User: The target is a Nocardioides protein containing a molybdenum cofactor oxidoreductase dimerisation domain, and the binder is an antibody Fv.

Target sequence: MMTDAGLPQPSGCQPLDPRVAIDTAVEAREGRMCVLRGTACVHDATVAIVEVSTDGGESWHEATLTGPNEPAGPVEWEHPWVPEAPGVHTLLARATDSRGRRHDVGRDRLRVSRA

Starting design: VH: DVQLQESGPSLVKPSQTLSLTCSVTGDSITNNDWSWIRKFPGNRLEYMGYVSKGGGTEYNPSLKSRISITRDTSKNQYYLDLNSVTTEDTATYYCANGLLKYWGQGTLVTVSA VL: DIVLTQSPATLSVTPGNSVSLSCRASQSIDYGLHWYQQKSHESPRLLIKFADIRESGIPSRFSGSGSGTDFTLSINSVETEDFGMYFCQQSADDIFTFGGGTKLEIK

The predicted pose of the binder on its target:
């Protein structure tokens, strides 16, 4: 969010923002399905795959891309997940673009409440 | 599920134009890129080119003066035209989507006098 | 053009044994390498996409590894249905290229 200069916030990704973002504004509870969501943005190619890890990178699962997929625009993704333990989980997401480049991992944390 | 099916002649004479149709079912062709690939005798595969979901095309430079890929969104079909064929163009021709996940069954085209 | 060199050209194996197939790119293609199986009279079947991601429905005995210029397809405990041709393909450029193939045959 660019606020100091009074400029409009861009709707697409910025030149220094070719990255994967995870939306952690979601409630998660042990034993219940949670749909993780986020975006990926690549400036000079489309996004081919987004993979998500809920275990700090030990395993990866292909997410579903859910919307427009254009260079330099945010590409939305989702991944259903059933957390198996309470506590803070490290979430990772990575994108591979249509040219085969694998981009820097998006990282965030999500607290899972006890069932 | 997306399905692709090639159709067209199996025999073409030298100097003529090879014309093939790919019929796509299970999705609109405006939602993907669509490719033509051919396999020569001896198991050599050659990517020929594609039409993008926006309607633009890119062609293998080795074929650029002879190839045209077009589409008809109302019929959900796309097409290959290869001009001025020779016996070296004898191959099995495949249509496929842009990431080459879905393939047609292939159609053998023989170029012979 | 990005040239993909597959080796060996032919690989003879007894069912139950494991094999590795090699694909080398003439320049770095990062993870833009894909593996296909093609049996006689069939269309190519995508096995591994983007170097190391198994396509849905592909048996777990197939795996891919590598990045940059050197890539490997591994088949653990080869089954009789696995015999046929294997091709690598790059998507790092707008015009894709394929390797020359490896024939996997029964020993």
């Amino acid at each position: 969010m660019m606020t100091d200069a009074g400029l409009p916030q861009p709707s697409g990704c910025q030149p220094l923002d070719p990255r994967v973002a995870i939306d952690t504004a979601v409630e998660a509870r042990e034993g219940r399905m949670c749909v993780l969501r986020g975006t990926a943005c690549v400036h000079d190619a489309t996004v081919a795959i987004v993979e998500v890890s809920t275990d700090g990178g030990e395993s990866w699962h292909e997410a579903t891309l859910t919307g427009p997929n254009e260079p330099a625009g945010p590409v939305e993704w989702e991944h259903p997940w059933v957390p198996e333990a309470p506590g803070v989980h490290t979430l990772l997401a990575r994108a591979t673009d249509s040219r085969g480049r694998r981009h820097d991992v998006g990282r965030d944390r999500l607290r899972v409440s006890r069932a | 599920d997306v399905q692709l099916q090639e159709s067209g002649p199996s025999l073409v004479k030298p100097s003529q134009t090879l014309s093939l149709t790919c019929s796509v079912t299970g999705d609109s062709i405006t939602n993907n890129d669509w490719s033509w690939i051919r396999k020569f005798p001896g198991n050599r595969l050659e990517y020929m080119g594609y039409v993008s979901k926006g309607g633009g095309t890119e062609y293998n430079p080795s074929l650029k003066s002879r190839i045209s890929i077009t589409r008809d969104t109302s019929k959900n079909q796309y097409y290959l035209d290869l001009n001025s064929v020779t016996t070296e163009d004898t191959a099995t021709y495949y249509c496929a989507n842009g990431l080459l996940k879905y393939w047609g069954q292939g159609t053998l085209v023989t170029v012979s006098a | 053009d990005i040239v993909l060199t597959q080796s060996p050209a032919t690989l003879s194996v007894t069912p139950g044994n494991s094999v590795s197939l090699s694909c080398r790119a003439s320049q770095s293609i990062d993870y833009g390498l894909h593996w296909y199986q093609q049996k006689s009279h069939e269309s190519p079947r995508l096995l591994i996409k983007f170097a190391d991601i198994r396509e849905s429905g592909i048996p777990s005995r197939f795996s891919g590894s590598g990045s940059g210029t050197d890539f490997t397809l591994s088949i653990n405990s080869v089954e009789t249905e696995d015999f046929g041709m294997y091709f690598c393909q790059q998507s790092a450029d707008d015009i894709f290229t394929f390797g020359g193939g490896t024939k996997l045959e029964i020993k």

How does this design sit?

Advisor: All structures and binding outcomes here are computed, not measured. Numbering is sequential along each chain, and residues without a VH or VL label belong to the target.

The light chain carries the interface. In CDR-L1, VL Asp30 rests on Arg101, while VL Tyr31 lies against Arg102 and shares a backbone-to-backbone hydrogen bond with Gly100, all in one target loop. In CDR-L2, VL Phe50 covers Gly100 and the strand residues Ala48, Ile49 and Thr96, and its backbone bonds to Arg102. VL Asp52 forms a salt bridge with Arg102, and VL Ile53 touches Ile49 and Glu51. Framework residue VL Lys49 meets Ile49 and pairs with Glu62.

User: What does VL Tyr31→Gln/Asp93→Ile do?

Advisor: This candidate is expected to reduce affinity, so the starting design remains the reference. VL Gln31 keeps the contacts with Gly100 and Arg102, but the VL Phe50 backbone loses its bond to Arg102. Position 93, in CDR-L3, has no stable contact either way. An aromatic ring may support the arginine better than glutamine, though neither replacement is isolated.

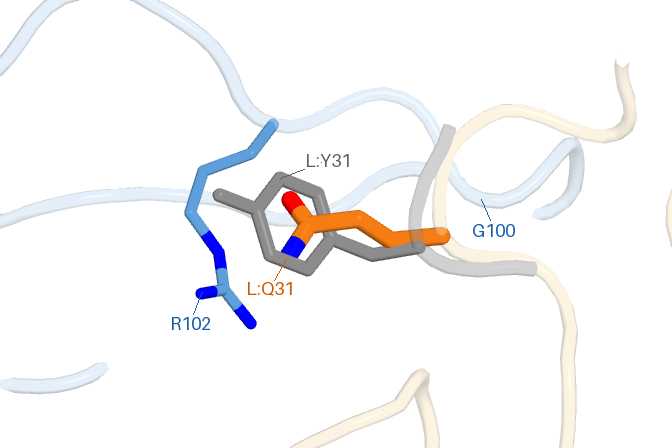
VL Tyr31→Gln beside Gly100 and Arg102, with the old side chain gray, the new one orange and target residues blue. The close-ups each come from a single predicted structure, whose polar contacts are dashed; the text goes by what most predictions agree on, which may be fewer bonds.

User: And VL Lys49→Ala, in the framework?

Advisor: Affinity is expected to fall sharply. No reliable binding arrangement emerges. Alanine offers neither lysine's reach toward Ile49 nor its charge for Glu62, but which loss matters, or whether the neighboring CDR-L2 is disturbed, is unclear.

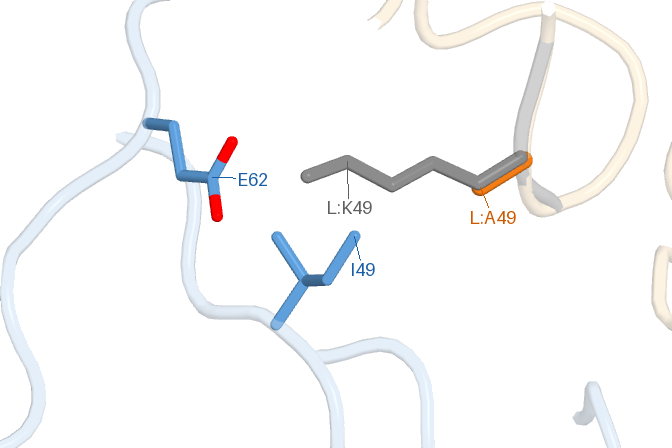
VL Lys49→Ala near Ile49 and Glu62, overlaid on the reference pose.

User: What about VL Phe50→Gly?

Advisor: It is expected to reduce affinity greatly. The complex becomes uncertain. Glycine removes the ring covering Ala48, Ile49, Thr96 and Gly100, probably emptying the nonpolar center of the interface.

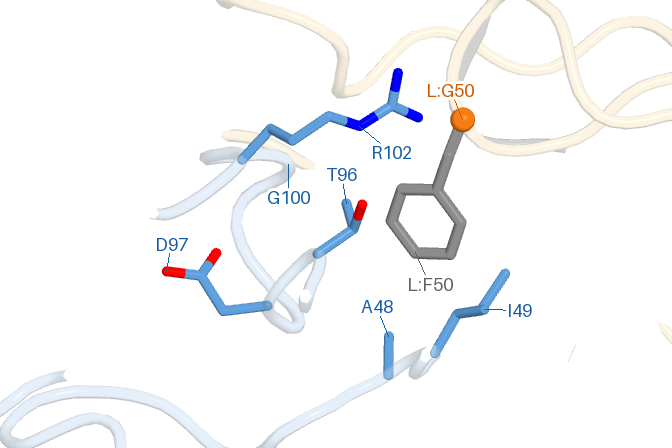
VL Phe50→Gly overlaid on the reference pose, with Ala48, Ile49, Thr96 and Gly100.

User: How does VL Ser91→Thr/Ala92→Tyr fare?

Advisor: The pair is expected to enhance affinity and becomes the reference. These CDR-L3 positions previously only grazed the target loop. Now VL Thr91 hydrogen bonds to the Ser98 backbone, while VL Tyr92 lies against Arg99 and bonds to it through its own backbone. A firmer hold on the loop plausibly explains the gain, though the credit cannot be divided.

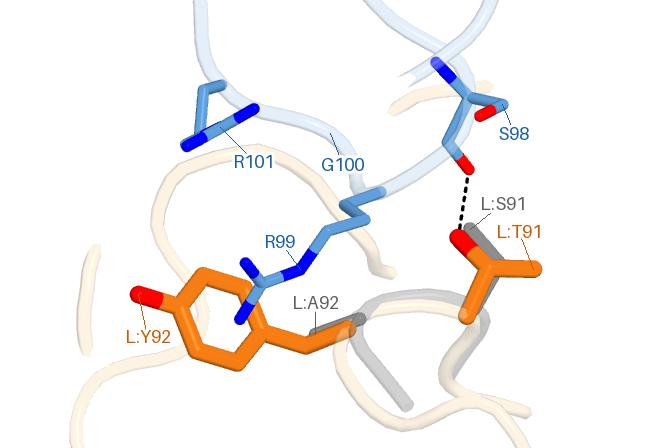
VL Ser91→Thr/Ala92→Tyr with Ser98, Arg99, Gly100 and Arg101.

User: What follows from VL Ile53→Thr/Tyr92→His?

Advisor: A large reduction in affinity is expected. VL Thr53 still touches Ile49 and trades packing on Glu51 for a hydrogen bond. VL His92 bonds to the Arg99 backbone but loses tyrosine's packing there. VL Thr91 also lets go of Ser98, VL Asp30 leaves Gly100, and VL Asp52 sits near the like-charged Glu51. The new bonds apparently cannot offset these costs.

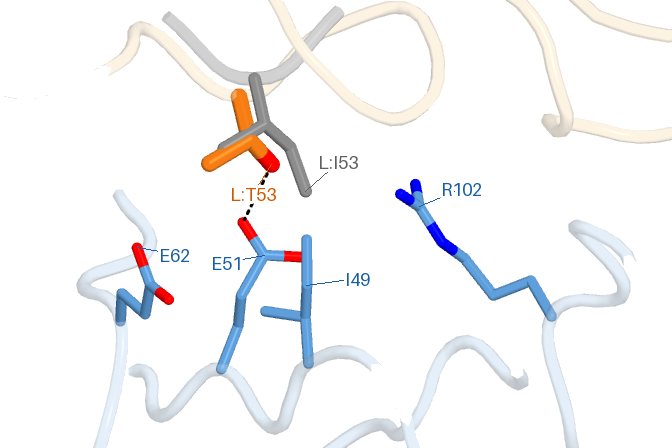
VL Ile53→Thr with Ile49, Glu51, Glu62 and Arg102.

User: And VL Thr91→Phe?

Advisor: This is expected to reduce affinity severely. No dependable pose is found. Phenylalanine lacks the hydroxyl that bonds to the Ser98 backbone and may be too bulky so near the loop.

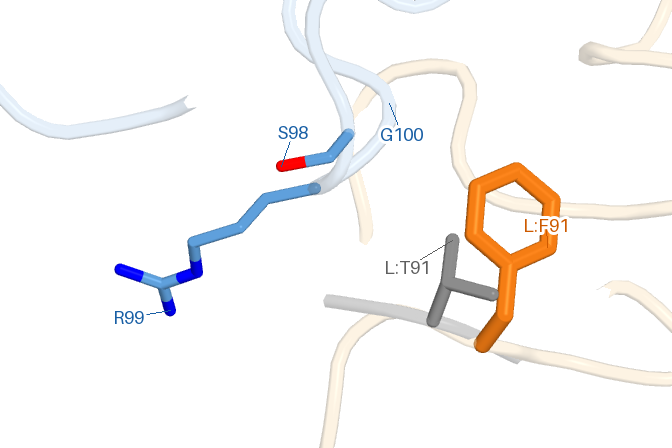
VL Thr91→Phe beside Ser98, Arg99 and Gly100.

User: What about VH Leu99→Ala/VL Gly32→Ser?

Advisor: Predicted affinity drops steeply. The placement becomes unreliable, although VH Leu99 in CDR-H3 only brushed Ser98, and VL Gly32 in CDR-L1 only brushed Arg99 and Gly100. Such light contacts explain little. Perhaps a side chain at VL 32 crowds the loop, but the pair leaves that unproven.

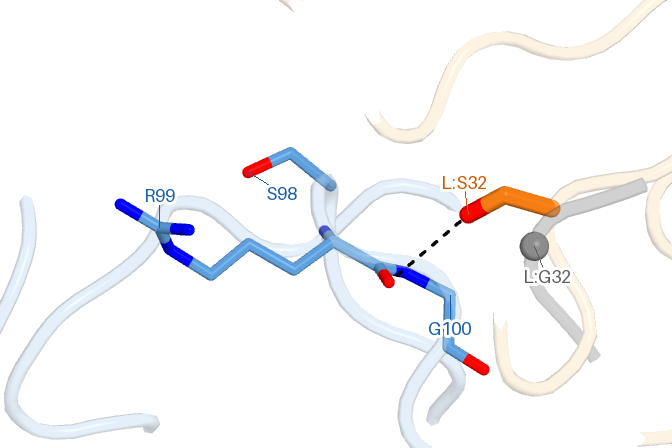
VL Gly32→Ser beside Ser98, Arg99 and Gly100.

User: How does VL Asp52→Met/Ile53→Leu compare?

Advisor: It is expected to reduce affinity. VL Met52 gives up the Arg102 salt bridge for a glancing touch, and VL Leu53 keeps Ile49 but loses Glu51. VL Asp30 gains a bond to the Arg102 backbone, while VL Tyr92 stops packing on Arg99. Methionine may be a poor partner for this charged patch because it supplies no strong polar interaction.

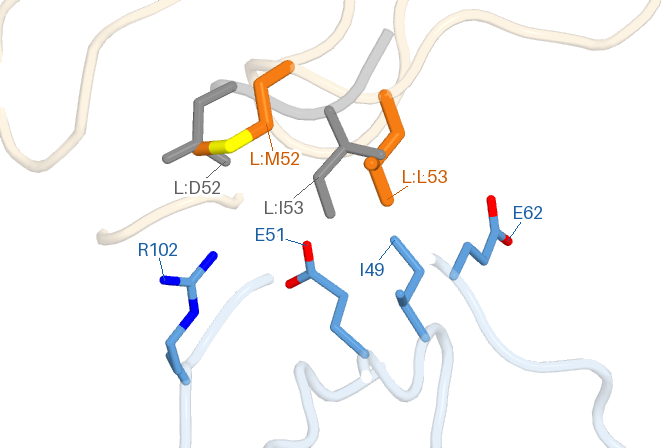
VL Asp52→Met/Ile53→Leu with Ile49, Glu51, Glu62 and Arg102.

User: And VL Tyr31→Trp/Lys49→Leu?

Advisor: Together they are expected to reduce affinity substantially. No convincing complex forms. Tryptophan may fit poorly where tyrosine meets Gly100 and Arg102, and leucine cannot pair with Glu62. Either could be responsible.

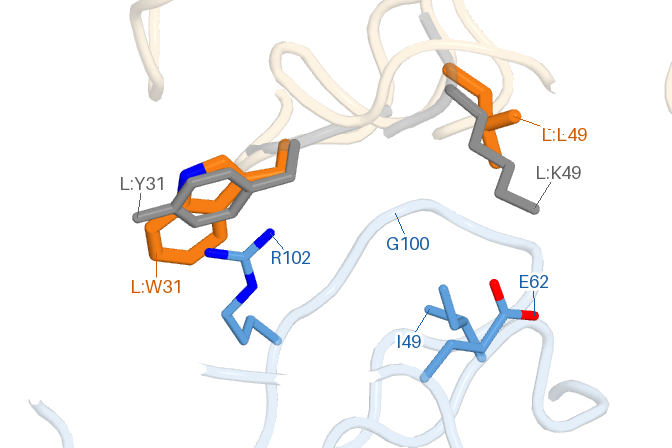
VL Tyr31→Trp/Lys49→Leu with Ile49, Glu62, Gly100 and Arg102.

User: What does VL Thr91→Glu do?

Advisor: A major loss of affinity is expected. The pose is unresolved. Despite the nearby arginines, glutamate seems unsuitable: it is longer than threonine and cannot donate a hydrogen bond to the Ser98 backbone. As with phenylalanine, space may be limiting.

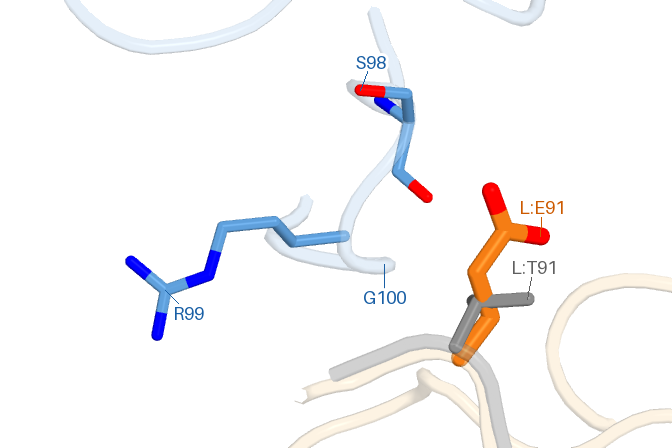
VL Thr91→Glu overlaid on the reference pose, beside Ser98, Arg99 and Gly100.

User: What about VH Gly54→Asn/Leu99→Asn?

Advisor: This candidate is expected to enhance affinity, and it becomes the reference. Position 54, in CDR-H2, has no persistent target contact before or after, and position 99 loses its faint touch on Ser98. The contacts do not explain the gain, which may be indirect.

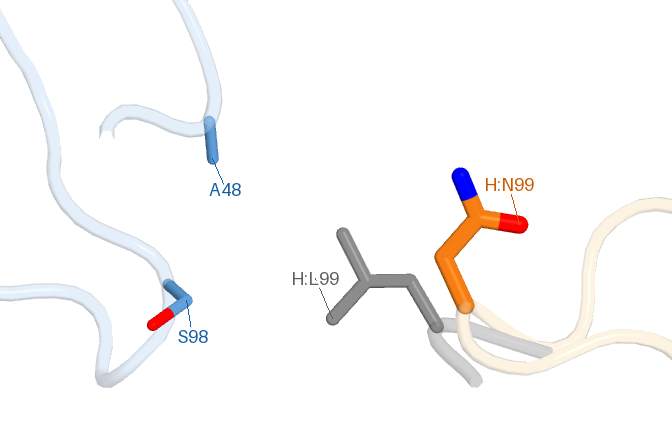
VH Leu99→Asn with Ala48 and Ser98.

User: And VL Tyr31→Lys/Tyr92→Glu?

Advisor: Expected affinity is far lower. No trustworthy pose remains. The replacements remove one ring lying against Arg102 and another now lying against Arg99 and Arg101. Flat rings suit arginine's broad surface, whereas lysine may be repelled, and glutamate's favorable charge does not rescue the pair.

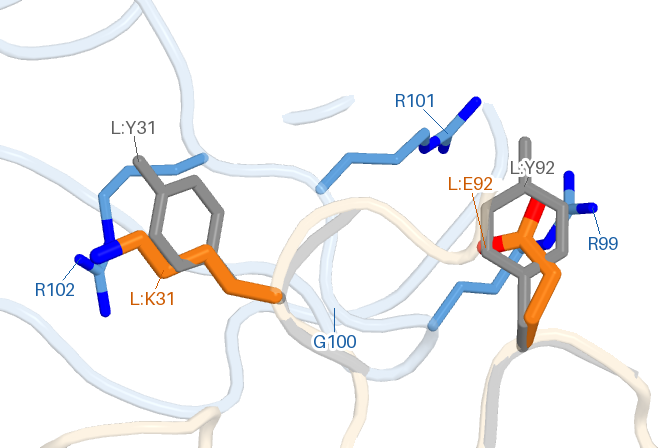
VL Tyr31→Lys/Tyr92→Glu overlaid on the reference pose, with Arg99, Gly100, Arg101 and Arg102.

User: How about VL Thr91→Trp/Tyr92→Ser?

Advisor: They are expected to reduce affinity heavily. In this reference VL Thr91 only skims Ser98, Arg99 and Gly100, and tryptophan skims just Ser98. VL Ser92 loses tyrosine's bond to Arg99 and its packing on Arg99 and Arg101. A ring at 91 appears unable to substitute for one at 92.

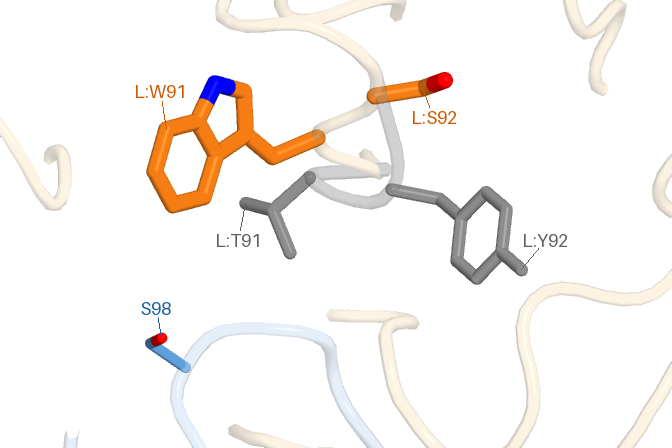
VL Thr91→Trp/Tyr92→Ser near Ser98, with the reference binder overlaid on the candidate's pose.

User: What comes of VL Asp30→Gly/Thr91→Ile?

Advisor: The prediction is for much weaker binding. VL Ile91 gains packing on Arg99, but VL Gly30 merely grazes Gly100, where aspartate rested on both Gly100 and Arg101. Losing an acidic side chain beside this basic loop could hurt, as could losing threonine's hydroxyl.

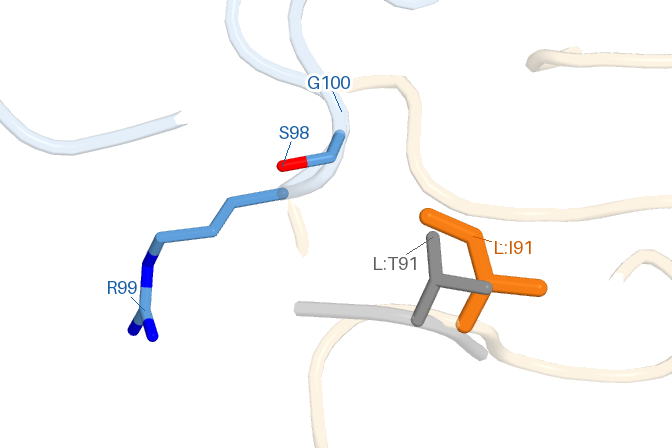
VL Thr91→Ile beside Ser98, Arg99 and Gly100.

User: And VL Ile29→Leu/Gly32→Asn?

Advisor: This pair is expected to reduce affinity considerably. Both original CDR-L1 residues lightly touched Arg99 and Gly100. The antibody now adopts another pose, with VL Leu29 making no lasting contact and VL Asn32 resting on Asp104 and bonding to the Val105 backbone. The shift fits the idea that position 32 has little room, though it is again not changed alone.

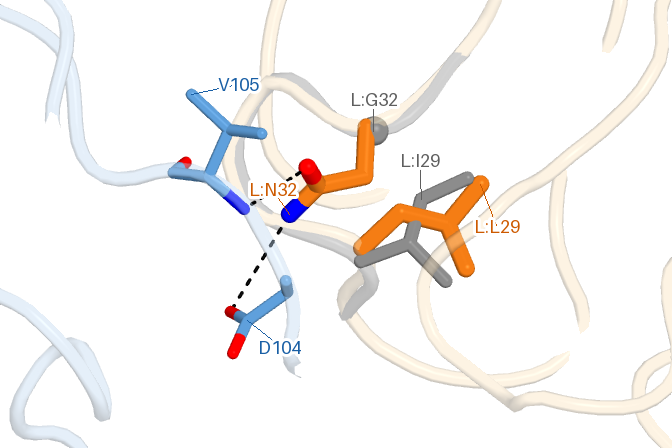
VL Ile29→Leu/Gly32→Asn near Asp104 and Val105, with the reference binder overlaid on the candidate's pose.

User: What about VL Asp52→Tyr?

Advisor: It is expected to enhance affinity, making this the reference. In place of the Arg102 salt bridge, tyrosine hydrogen bonds to Glu51, Arg94 and Arg102 and lies against Glu51. Its hydroxyl can both donate and accept, which probably suits this mixed-charge patch.

VL Phe50 also gains contact with Ser98, and VL Thr91 bonds to the Arg99 backbone. Meanwhile VL Ile53 leaves Glu51, and VL Lys49 loses both Ile49 and Glu62, so that salt bridge is dispensable in this arrangement.

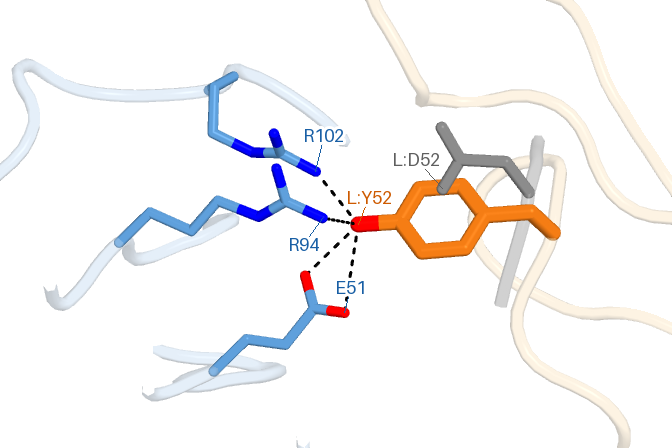
VL Asp52→Tyr with Glu51, Arg94 and Arg102.

User: And VL Phe50→Glu?

Advisor: Affinity is expected to decline drastically. No credible pose results. A charged group replaces the ring covering Ala48, Ile49, Thr96, Ser98 and Gly100. Together with the glycine result, this suggests the site needs a large nonpolar side chain.

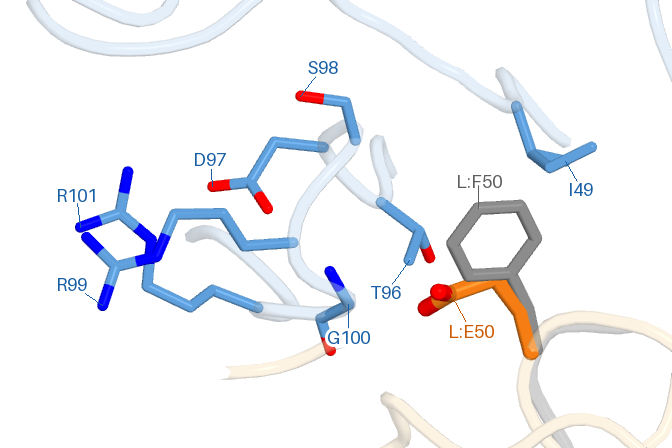
VL Phe50→Glu overlaid on the reference pose, with Ile49, Thr96, Ser98 and Gly100.

User: Which design is best overall?

Advisor: It is the one carrying VH Gly54→Asn/Leu99→Asn and VL Asp52→Tyr/Ser91→Thr/Ala92→Tyr. Its predicted affinity is far higher than the starting design's, and its interface is modelled with confidence.

Final design: VH: DVQLQESGPSLVKPSQTLSLTCSVTGDSITNNDWSWIRKFPGNRLEYMGYVSKNGGTEYNPSLKSRISITRDTSKNQYYLDLNSVTTEDTATYYCANGNLKYWGQGTLVTVSA VL: DIVLTQSPATLSVTPGNSVSLSCRASQSIDYGLHWYQQKSHESPRLLIKFAYIRESGIPSRFSGSGSGTDFTLSINSVETEDFGMYFCQQTYDDIFTFGGGTKLEIK

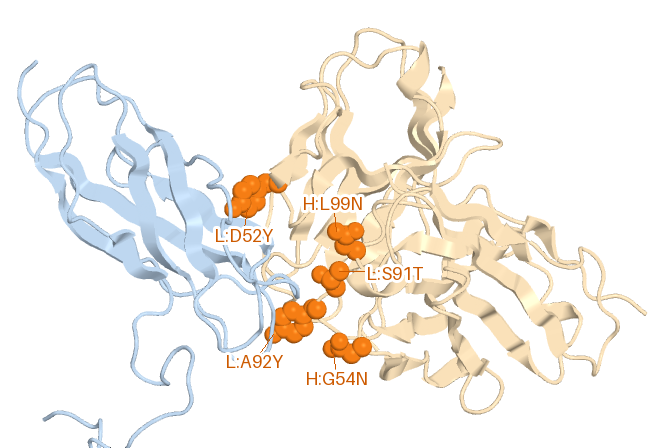
The final complex, with the target pale blue, the binder pale orange and side chains that differ from the start as orange spheres.

User: So what does this target want from a binder?

Advisor: The predictions favor a light chain that holds the loop from Ser98 to Arg102 and covers the adjoining strands. VL Phe50 supplies a nonpolar ring over Ala48, Ile49 and Thr96, and VL Tyr52 supplies a polar aromatic linking Glu51, Arg94 and Arg102. VL Tyr31 and VL Tyr92 lie against Arg102 and Arg101 while their backbones bond to the loop's backbone. VL Asp30 and the small, hydroxyl-bearing VL Thr91 add further bonds to that backbone. The two new VH asparagines are favored as a pair, for unclear reasons.

The predictions argue against glycine or glutamate at VL 50, bulky or acidic residues at VL 91, and trimming VL Lys49 to alanine, even though its contacts ultimately disappear. More tentatively, since the evidence comes from paired replacements, they discourage losing the tyrosines at VL 31 and 92 or adding a side chain at VL Gly32.